# Shaping a Minibinder for a Head Decoration Protein

The target was a head decoration protein from Lactobacillales, possibly a single domain of it: MSEMRTFGATTQILAFVEPQVSVSVIVAAGDVQANAQGHKIIPAGTPVGGADNVLEEDGSKQVAVATDATARGVLLHDVDVTSGQGNGTMLIFGFVNLNRIPNVTIPDAVKTALDGKVTFLARN

The starting design was a 73-residue helical minibinder: SRRRLVIRLLMRRYRREFRRQLEDDPEEAEKIAEIFLRKLRNFTDEELRFFVKITLKQFPGEENSDFLREYLQ

Computed backbone of the complex, before any changes:
Amino acid sequence: MSEMRTFGATTQILAFVEPQVSVSVIVAAGDVQANAQGHKIIPAGTPVGGADNVLEEDGSKQVAVATDATARGVLLHDVDVTSGQGNGTMLIFGFVNLNRIPNVTIPDAVKTALDGKVTFLARN
Amino acid sequence: SRRRLVIRLLMRRYRREFRRQLEDDPEEAEKIAEIFLRKLRNFTDEELRFFVKITLKQFPGEENSDFLREYLQ
């Protein structure tokens, strides 16, 4: 028995399309360096945080790259922050397939901070 | 309790999803479901209500949706 879903059937970094909970965020550029094409890109899977209450449904919450216990989720997609910030989607609950984010390192402090909400695993 | 029943209903829905996505490996699907159950049991009531809201949006034909909506109150 199939049911309609709000999110697409497959997101690149997810181990499972469902369950997931994601919220809209504004992602600050921080210290991201421009690539050869002059774009500042924060890759999918990058941990982010700095929002006080991630459960608010206000899409204006600003987050930044987080490498410590302040992490509250991970980006579902690459975010172009060349202008100083960019619109993103932060996964706050779900299962991330580490095989889909080989260029992103998830620090142990982040794994601990997200334990119980975002699960990191490897899946074929 | 109402929380316990809500978690049971969510698990019924998401166990089906894990099995669908892991149809070649039902033992693994059950292991993932167990991990998910442990995480749900650790949610605050606010987090659980938010998750119920998202589940109803994702699965509009969910059985017992009236009970789940009442939990959002």

The site combined hydrophobic strand residues of the target, including V21, F93 and F95, with loops bearing F16, P19 and L55 and the charged E18, E57 and K117. Binder helix 1 lay along the target loop from F16 to P19, helix 2 crossed target F93 and F95, and helix 3 reached target V21 and L55.

All structures and outcomes here were predicted by computation, and none was tested experimentally. Each variant was made from, and compared with, the current lead, initially the starting design.

## The hydrophobic center

The first variant, L22I with F51M, was predicted to be harmless but brought no gain. In the loop after helix 1, I22 kept target F16 and lost R123. On helix 3, M51 still met target V21 and F93 but no longer P19. Both replacements were hydrophobic, which may have preserved enough packing. The starting design remained the current lead.

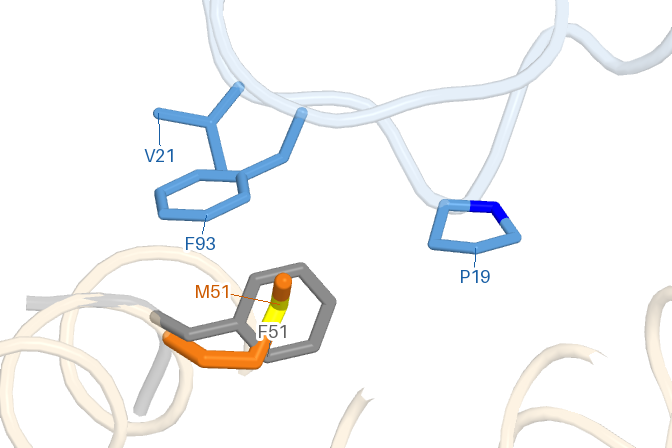
Binder F51M beside target P19, V21 and F93, with the old side chain gray, the new one orange and target residues blue. These views use one predicted model apiece and draw its polar contacts as dashes; the text counts only contacts that most of the models share.

Predicted affinity fell with F43M, which was discarded. From the loop between helices 2 and 3, F43 had rested against target F93 and K117. The methionine could not be placed reliably, so a need for the rigid ring was only an inference.

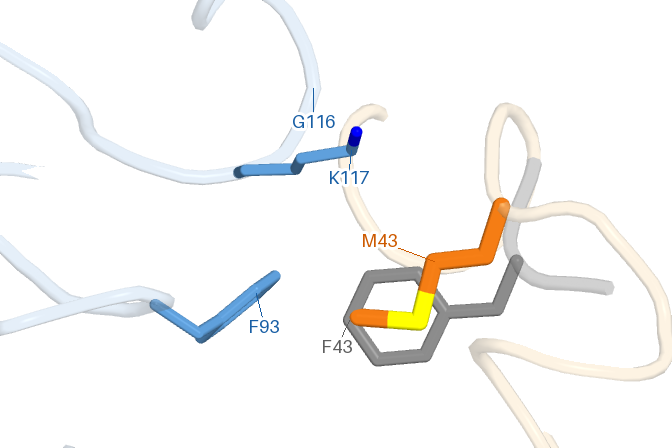
Binder F43M with target F93, G116 and K117.

## Helix 1 and the facing loop

R13H left predicted affinity about level and was not kept. Neither side chain at this helix 1 position made steady contact with the target, and a lost contact between binder Q58 and target E18 apparently mattered little.

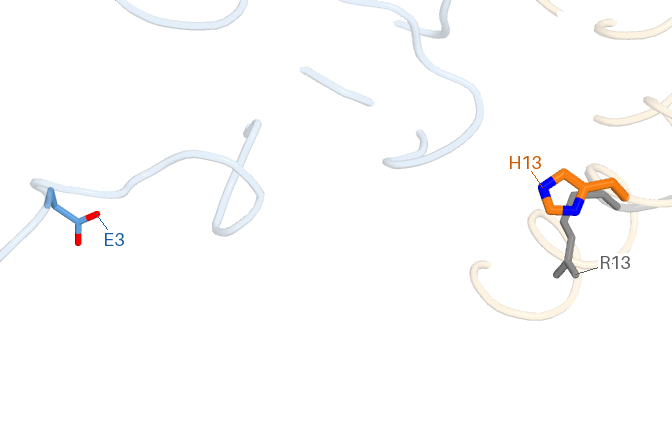
Binder R13H with target E3.

E17S, a turn further along, produced a large predicted gain. The glutamate had only grazed target E18, whereas serine sat against it and formed a hydrogen bond. Binder R13 and R20 also gained salt bridges to target E18, and binder F50 reached target I92. Replacing an acid with a small hydroxyl side chain probably relieved charge repulsion and let the arginines engage. This variant became the current lead.

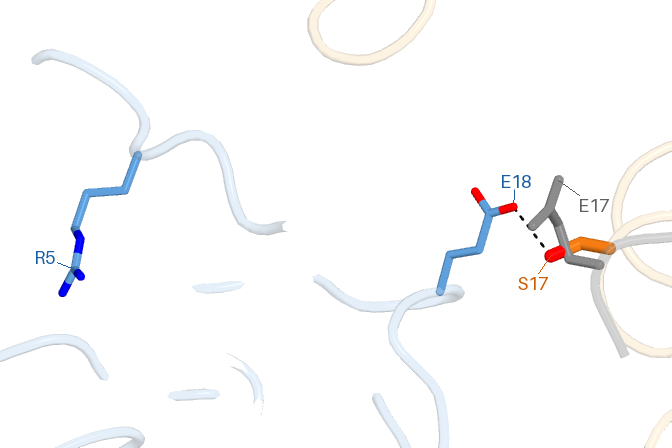
Binder E17S with target R5 and E18.

## Helix 3 and the polar borders

Together, E46A and E47R were predicted to be very harmful and were dropped. On helix 3, E46 had touched target L55, while E47 had lain against target F93 and formed a salt bridge with K117. Neither new residue could be positioned with confidence. Reversing the charge beside a lysine was a plausible cause, although the substitutions were not separated.

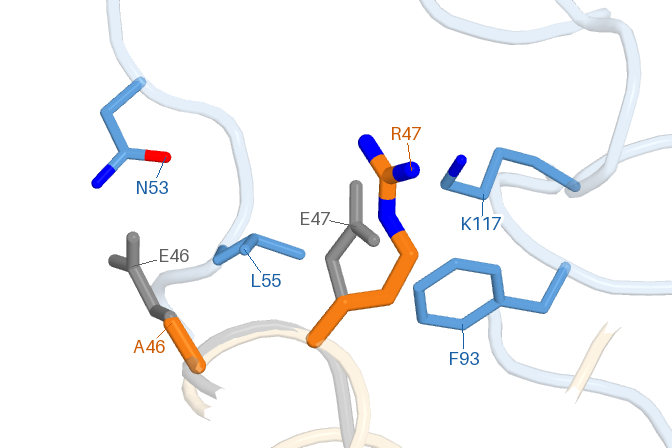
Binder E47R and E46A, laid onto the earlier design's pose, with target N53, L55, F93 and K117.

Combining Q21K with E46Q caused a large predicted loss, so the current lead stood. On helix 1, Q21 had hydrogen-bonded to the backbone of target V17 and E18 and, through its own backbone, to target R123. Lysine retained only the contact with target F16, and the arginine bridges to target E18 disappeared. Q46 exchanged target L55 for a faint touch on E56. Glutamine's amide can both donate and accept hydrogen bonds, so it may have suited the exposed backbone better than K21, though Q46 could have contributed.

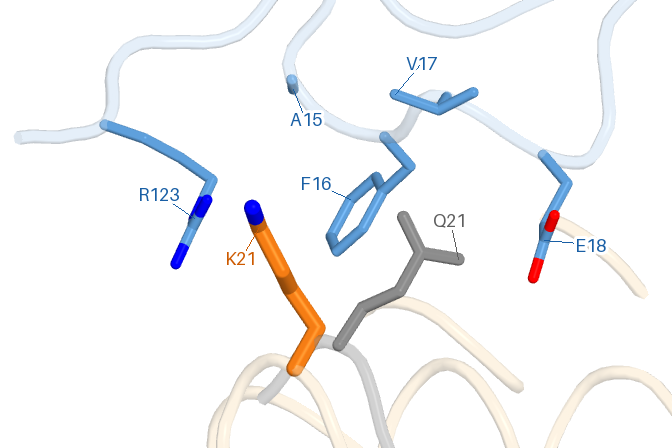
Binder Q21K with target F16, V17, E18 and R123.

With R13S and F50L, predicted affinity fell sharply, and the pair was set aside. S13 lost the salt bridge to target E18. On helix 3, F50 had spanned target V21, V23, L55, E56, E57 and I92, but leucine merely brushed L55 and E57. The smaller side chain probably left this patch underfilled, though either loss could have mattered.

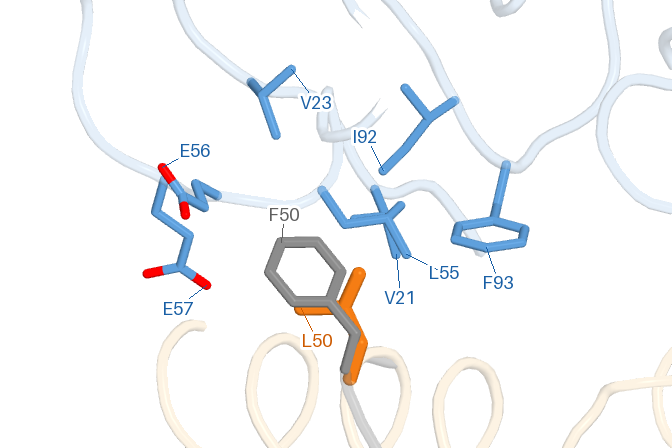
Binder F50L among target V21, V23, L55, E56, E57 and I92.

The helix 3 pair K53L and K57Y was predicted to be harmful and was not adopted. Binder K57 had formed a salt bridge with target E57, which binder K53 lightly touched. L53 made no stable contact, and Y57 only skimmed target F7. Other contacts went too, including the bridge from binder R13 to target E18. The result suggested that positive charge near target E57 was useful.

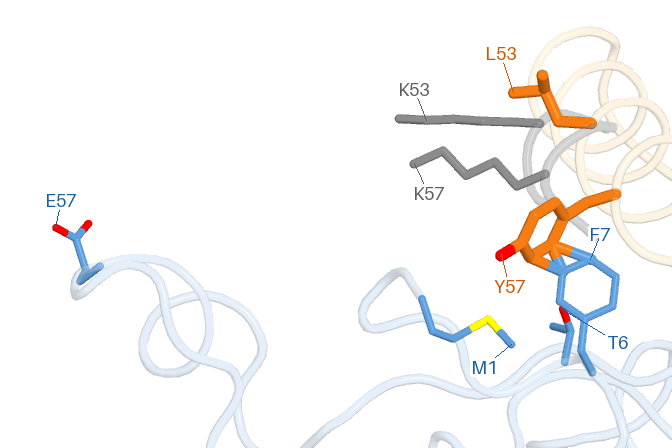
Binder K57Y and K53L with target M1, T6, F7 and E57.

K57R alone made little difference to predicted affinity. Arginine preserved the salt bridge to target E57, although binder positions 54 and 57 no longer pressed against that residue. Charge seemed to matter more here than exact shape. The current lead kept its lysine.

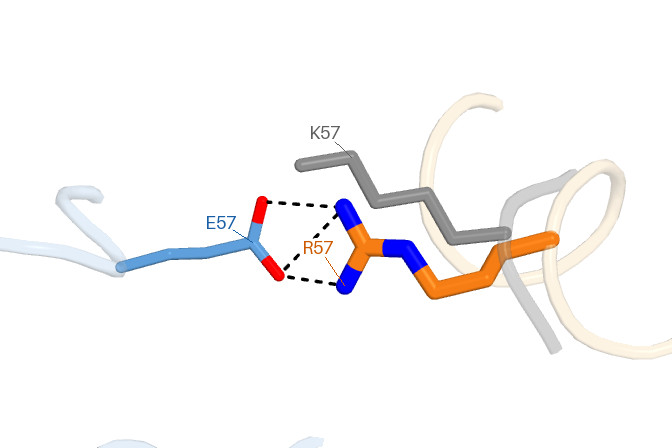
Binder K57R with target E57.

## Helix 2 and the interface margins

Predicted affinity rose when I32W was combined with F59Y. On helix 2, tryptophan retained isoleucine's contacts with target F16 and F95 and extended to L121. In the loop after helix 3, tyrosine hydrogen-bonded to target E18, which phenylalanine had scarcely reached. Binder K39 lost its salt bridge to target D115 but gained contact with F95 and a hydrogen bond to T119. Broader hydrophobic coverage, the added hydroxyl, or both could have explained the gain. Both substitutions entered the current lead.

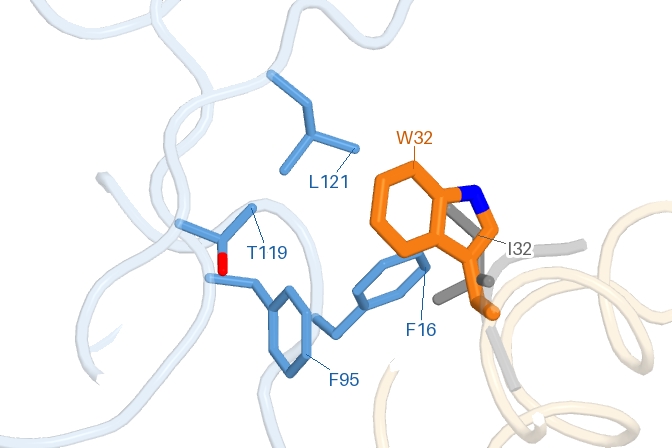
Binder I32W with target F16, F95, T119 and L121.

L9A was predicted to be harmless. Neither leucine nor alanine at this helix 1 position engaged the target steadily, and binder Y14 lost its contact with target E18 at no evident cost. Offering no gain, the substitution was left out.

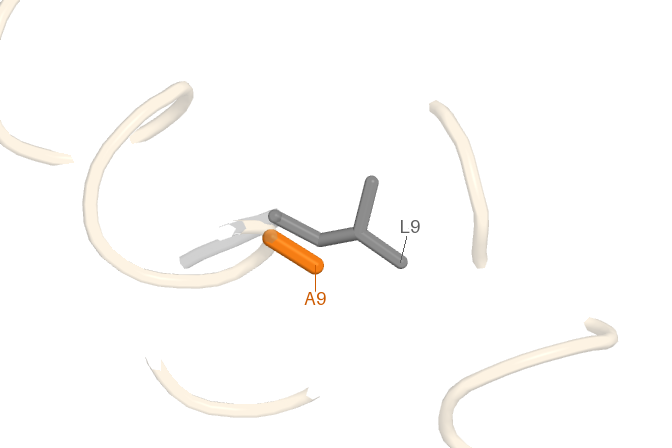
Binder L9A, with no target residue close enough to draw.

P26K with K57R gave neither a predicted gain nor a loss, and the current lead was unchanged. Position 26, early in helix 2, had no lasting target contact as proline or lysine. R57 again held the salt bridge to target E57, consistent with either basic residue serving there.

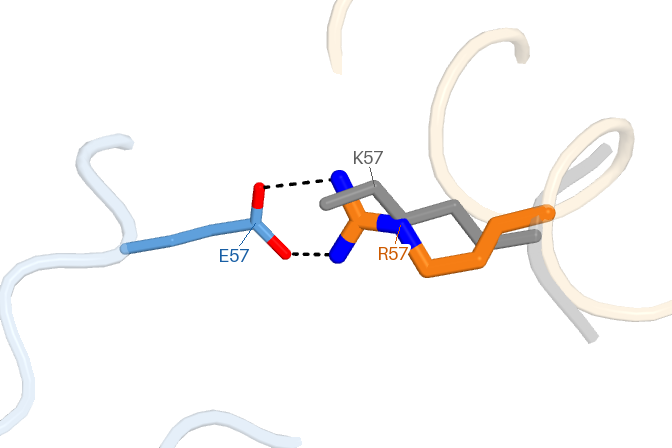
Binder K57R beside target E57.

Under L22I and E46P, predicted affinity held steady, and neither was retained. I22 met target F16 as leucine had, while P46 kept only a slight contact with target L55. This tolerance suggested that the earlier losses involving position 46 owed more to the accompanying E47R and Q21K.

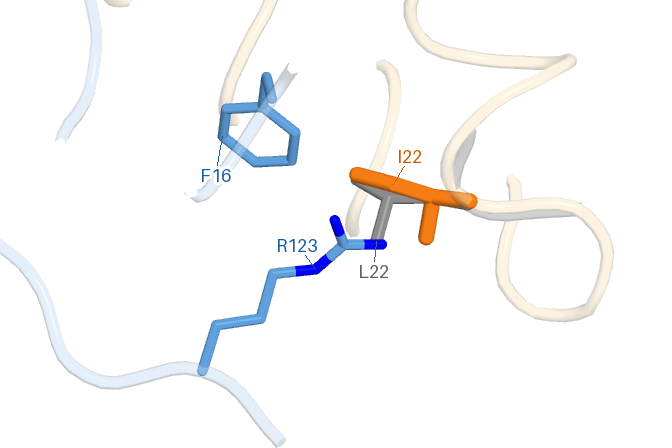
Binder L22I with target F16 and R123.

Q21H with F36L brought a predicted loss and was rejected. Histidine kept target F16 and the hydrogen bond to the backbone of V17, but lost the one to E18. On helix 2, L36 retained target P19 and F95 and added F93, while binder F18 lost target P19 and binder K39 lost target F95. Incomplete backbone bonding at position 21 was again a possible cause.

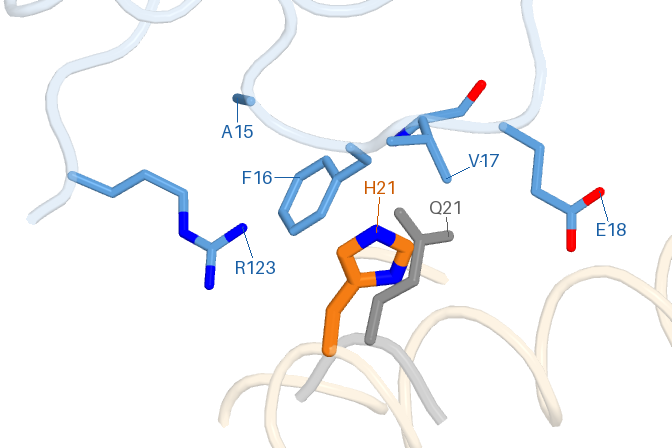
Binder Q21H with target F16, V17, E18 and R123.

I35V and K39N, both on helix 2, were predicted to be helpful as a pair. Valine settled against target F95, where isoleucine had made no steady contact. Asparagine gave up lysine's contact with target F95 but kept G116 and the hydrogen bond to T119, and binder E47 gained target L55. The shorter side chains may have let the helix seat more snugly, though neither could be credited alone. The pair was carried into the current lead.

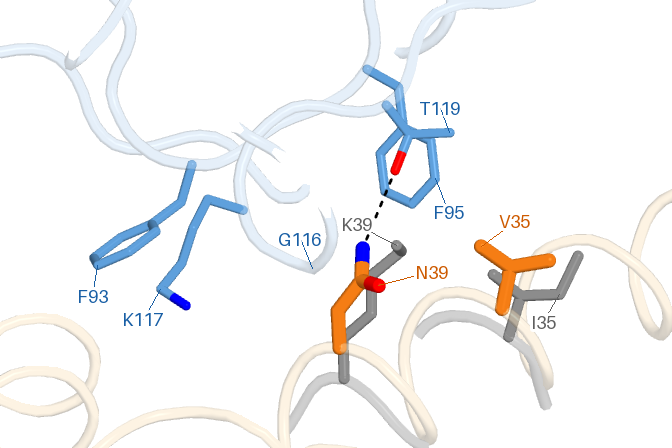
Binder K39N and I35V with target F93, F95, G116, K117 and T119.

F36L with N42K left predicted affinity essentially unchanged and was not taken forward. Leucine covered target P19 and F95 as phenylalanine had. At the end of helix 2, K42 traded a marginal contact with target K117 for a salt bridge to D115. Unless that bridge masked a cost, leucine was tolerated at position 36, pointing toward Q21H in the earlier pairing.

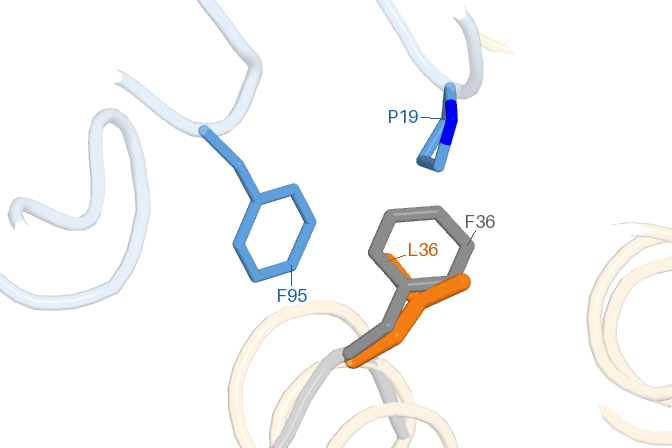
Binder F36L with target P19 and F95.

## The whole interface

The best design carried E17S, I32W, I35V, K39N and F59Y, a large predicted gain over the start, and its interface was modelled with confidence.

Its sequence was: SRRRLVIRLLMRRYRRSFRRQLEDDPEEAEKWAEVFLRNLRNFTDEELRFFVKITLKQYPGEENSDFLREYLQ

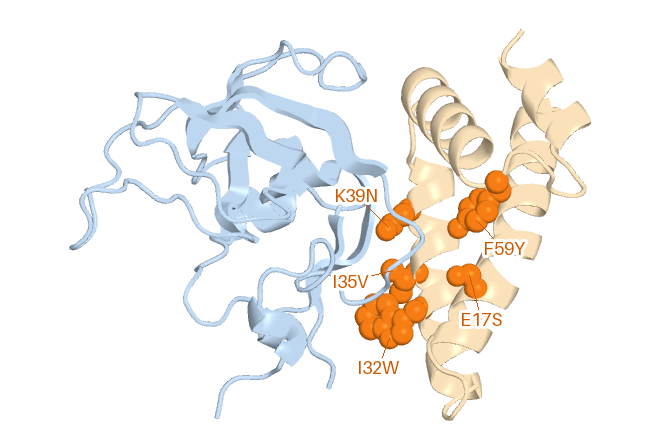
The final complex, with the target pale blue, the binder pale orange and side chains that differ from the start as orange spheres.

The predictions favored a broad hydrophobic center. Binder F18 and W32 covered target F16 and F95, supported at F95 by V35 and F36. Binder F43 and F51 met target F93, and binder F50 filled the patch around target V21 and I92. Aromatic rings appeared preferable at binder position 43 and probably 50, whereas other hydrophobic residues were tolerated at 22, 51 and apparently 36.

Around that center, the predictions favored matched polar partners. The clearest case was a small, neutral hydrogen-bonding residue at binder position 17, which joined R20 and Y59 around target E18. Paired substitutions supported glutamine at binder position 21 for the target's loop backbone, asparagine at 39 for target T119, an acid at 47 for target K117, and lysine or arginine at 57 for target E57. The changes to avoid were placing like charges beside target E18 or K117, removing the positive charge near target E57, replacing the amide of binder Q21, and giving up the rings of binder F43 or F50.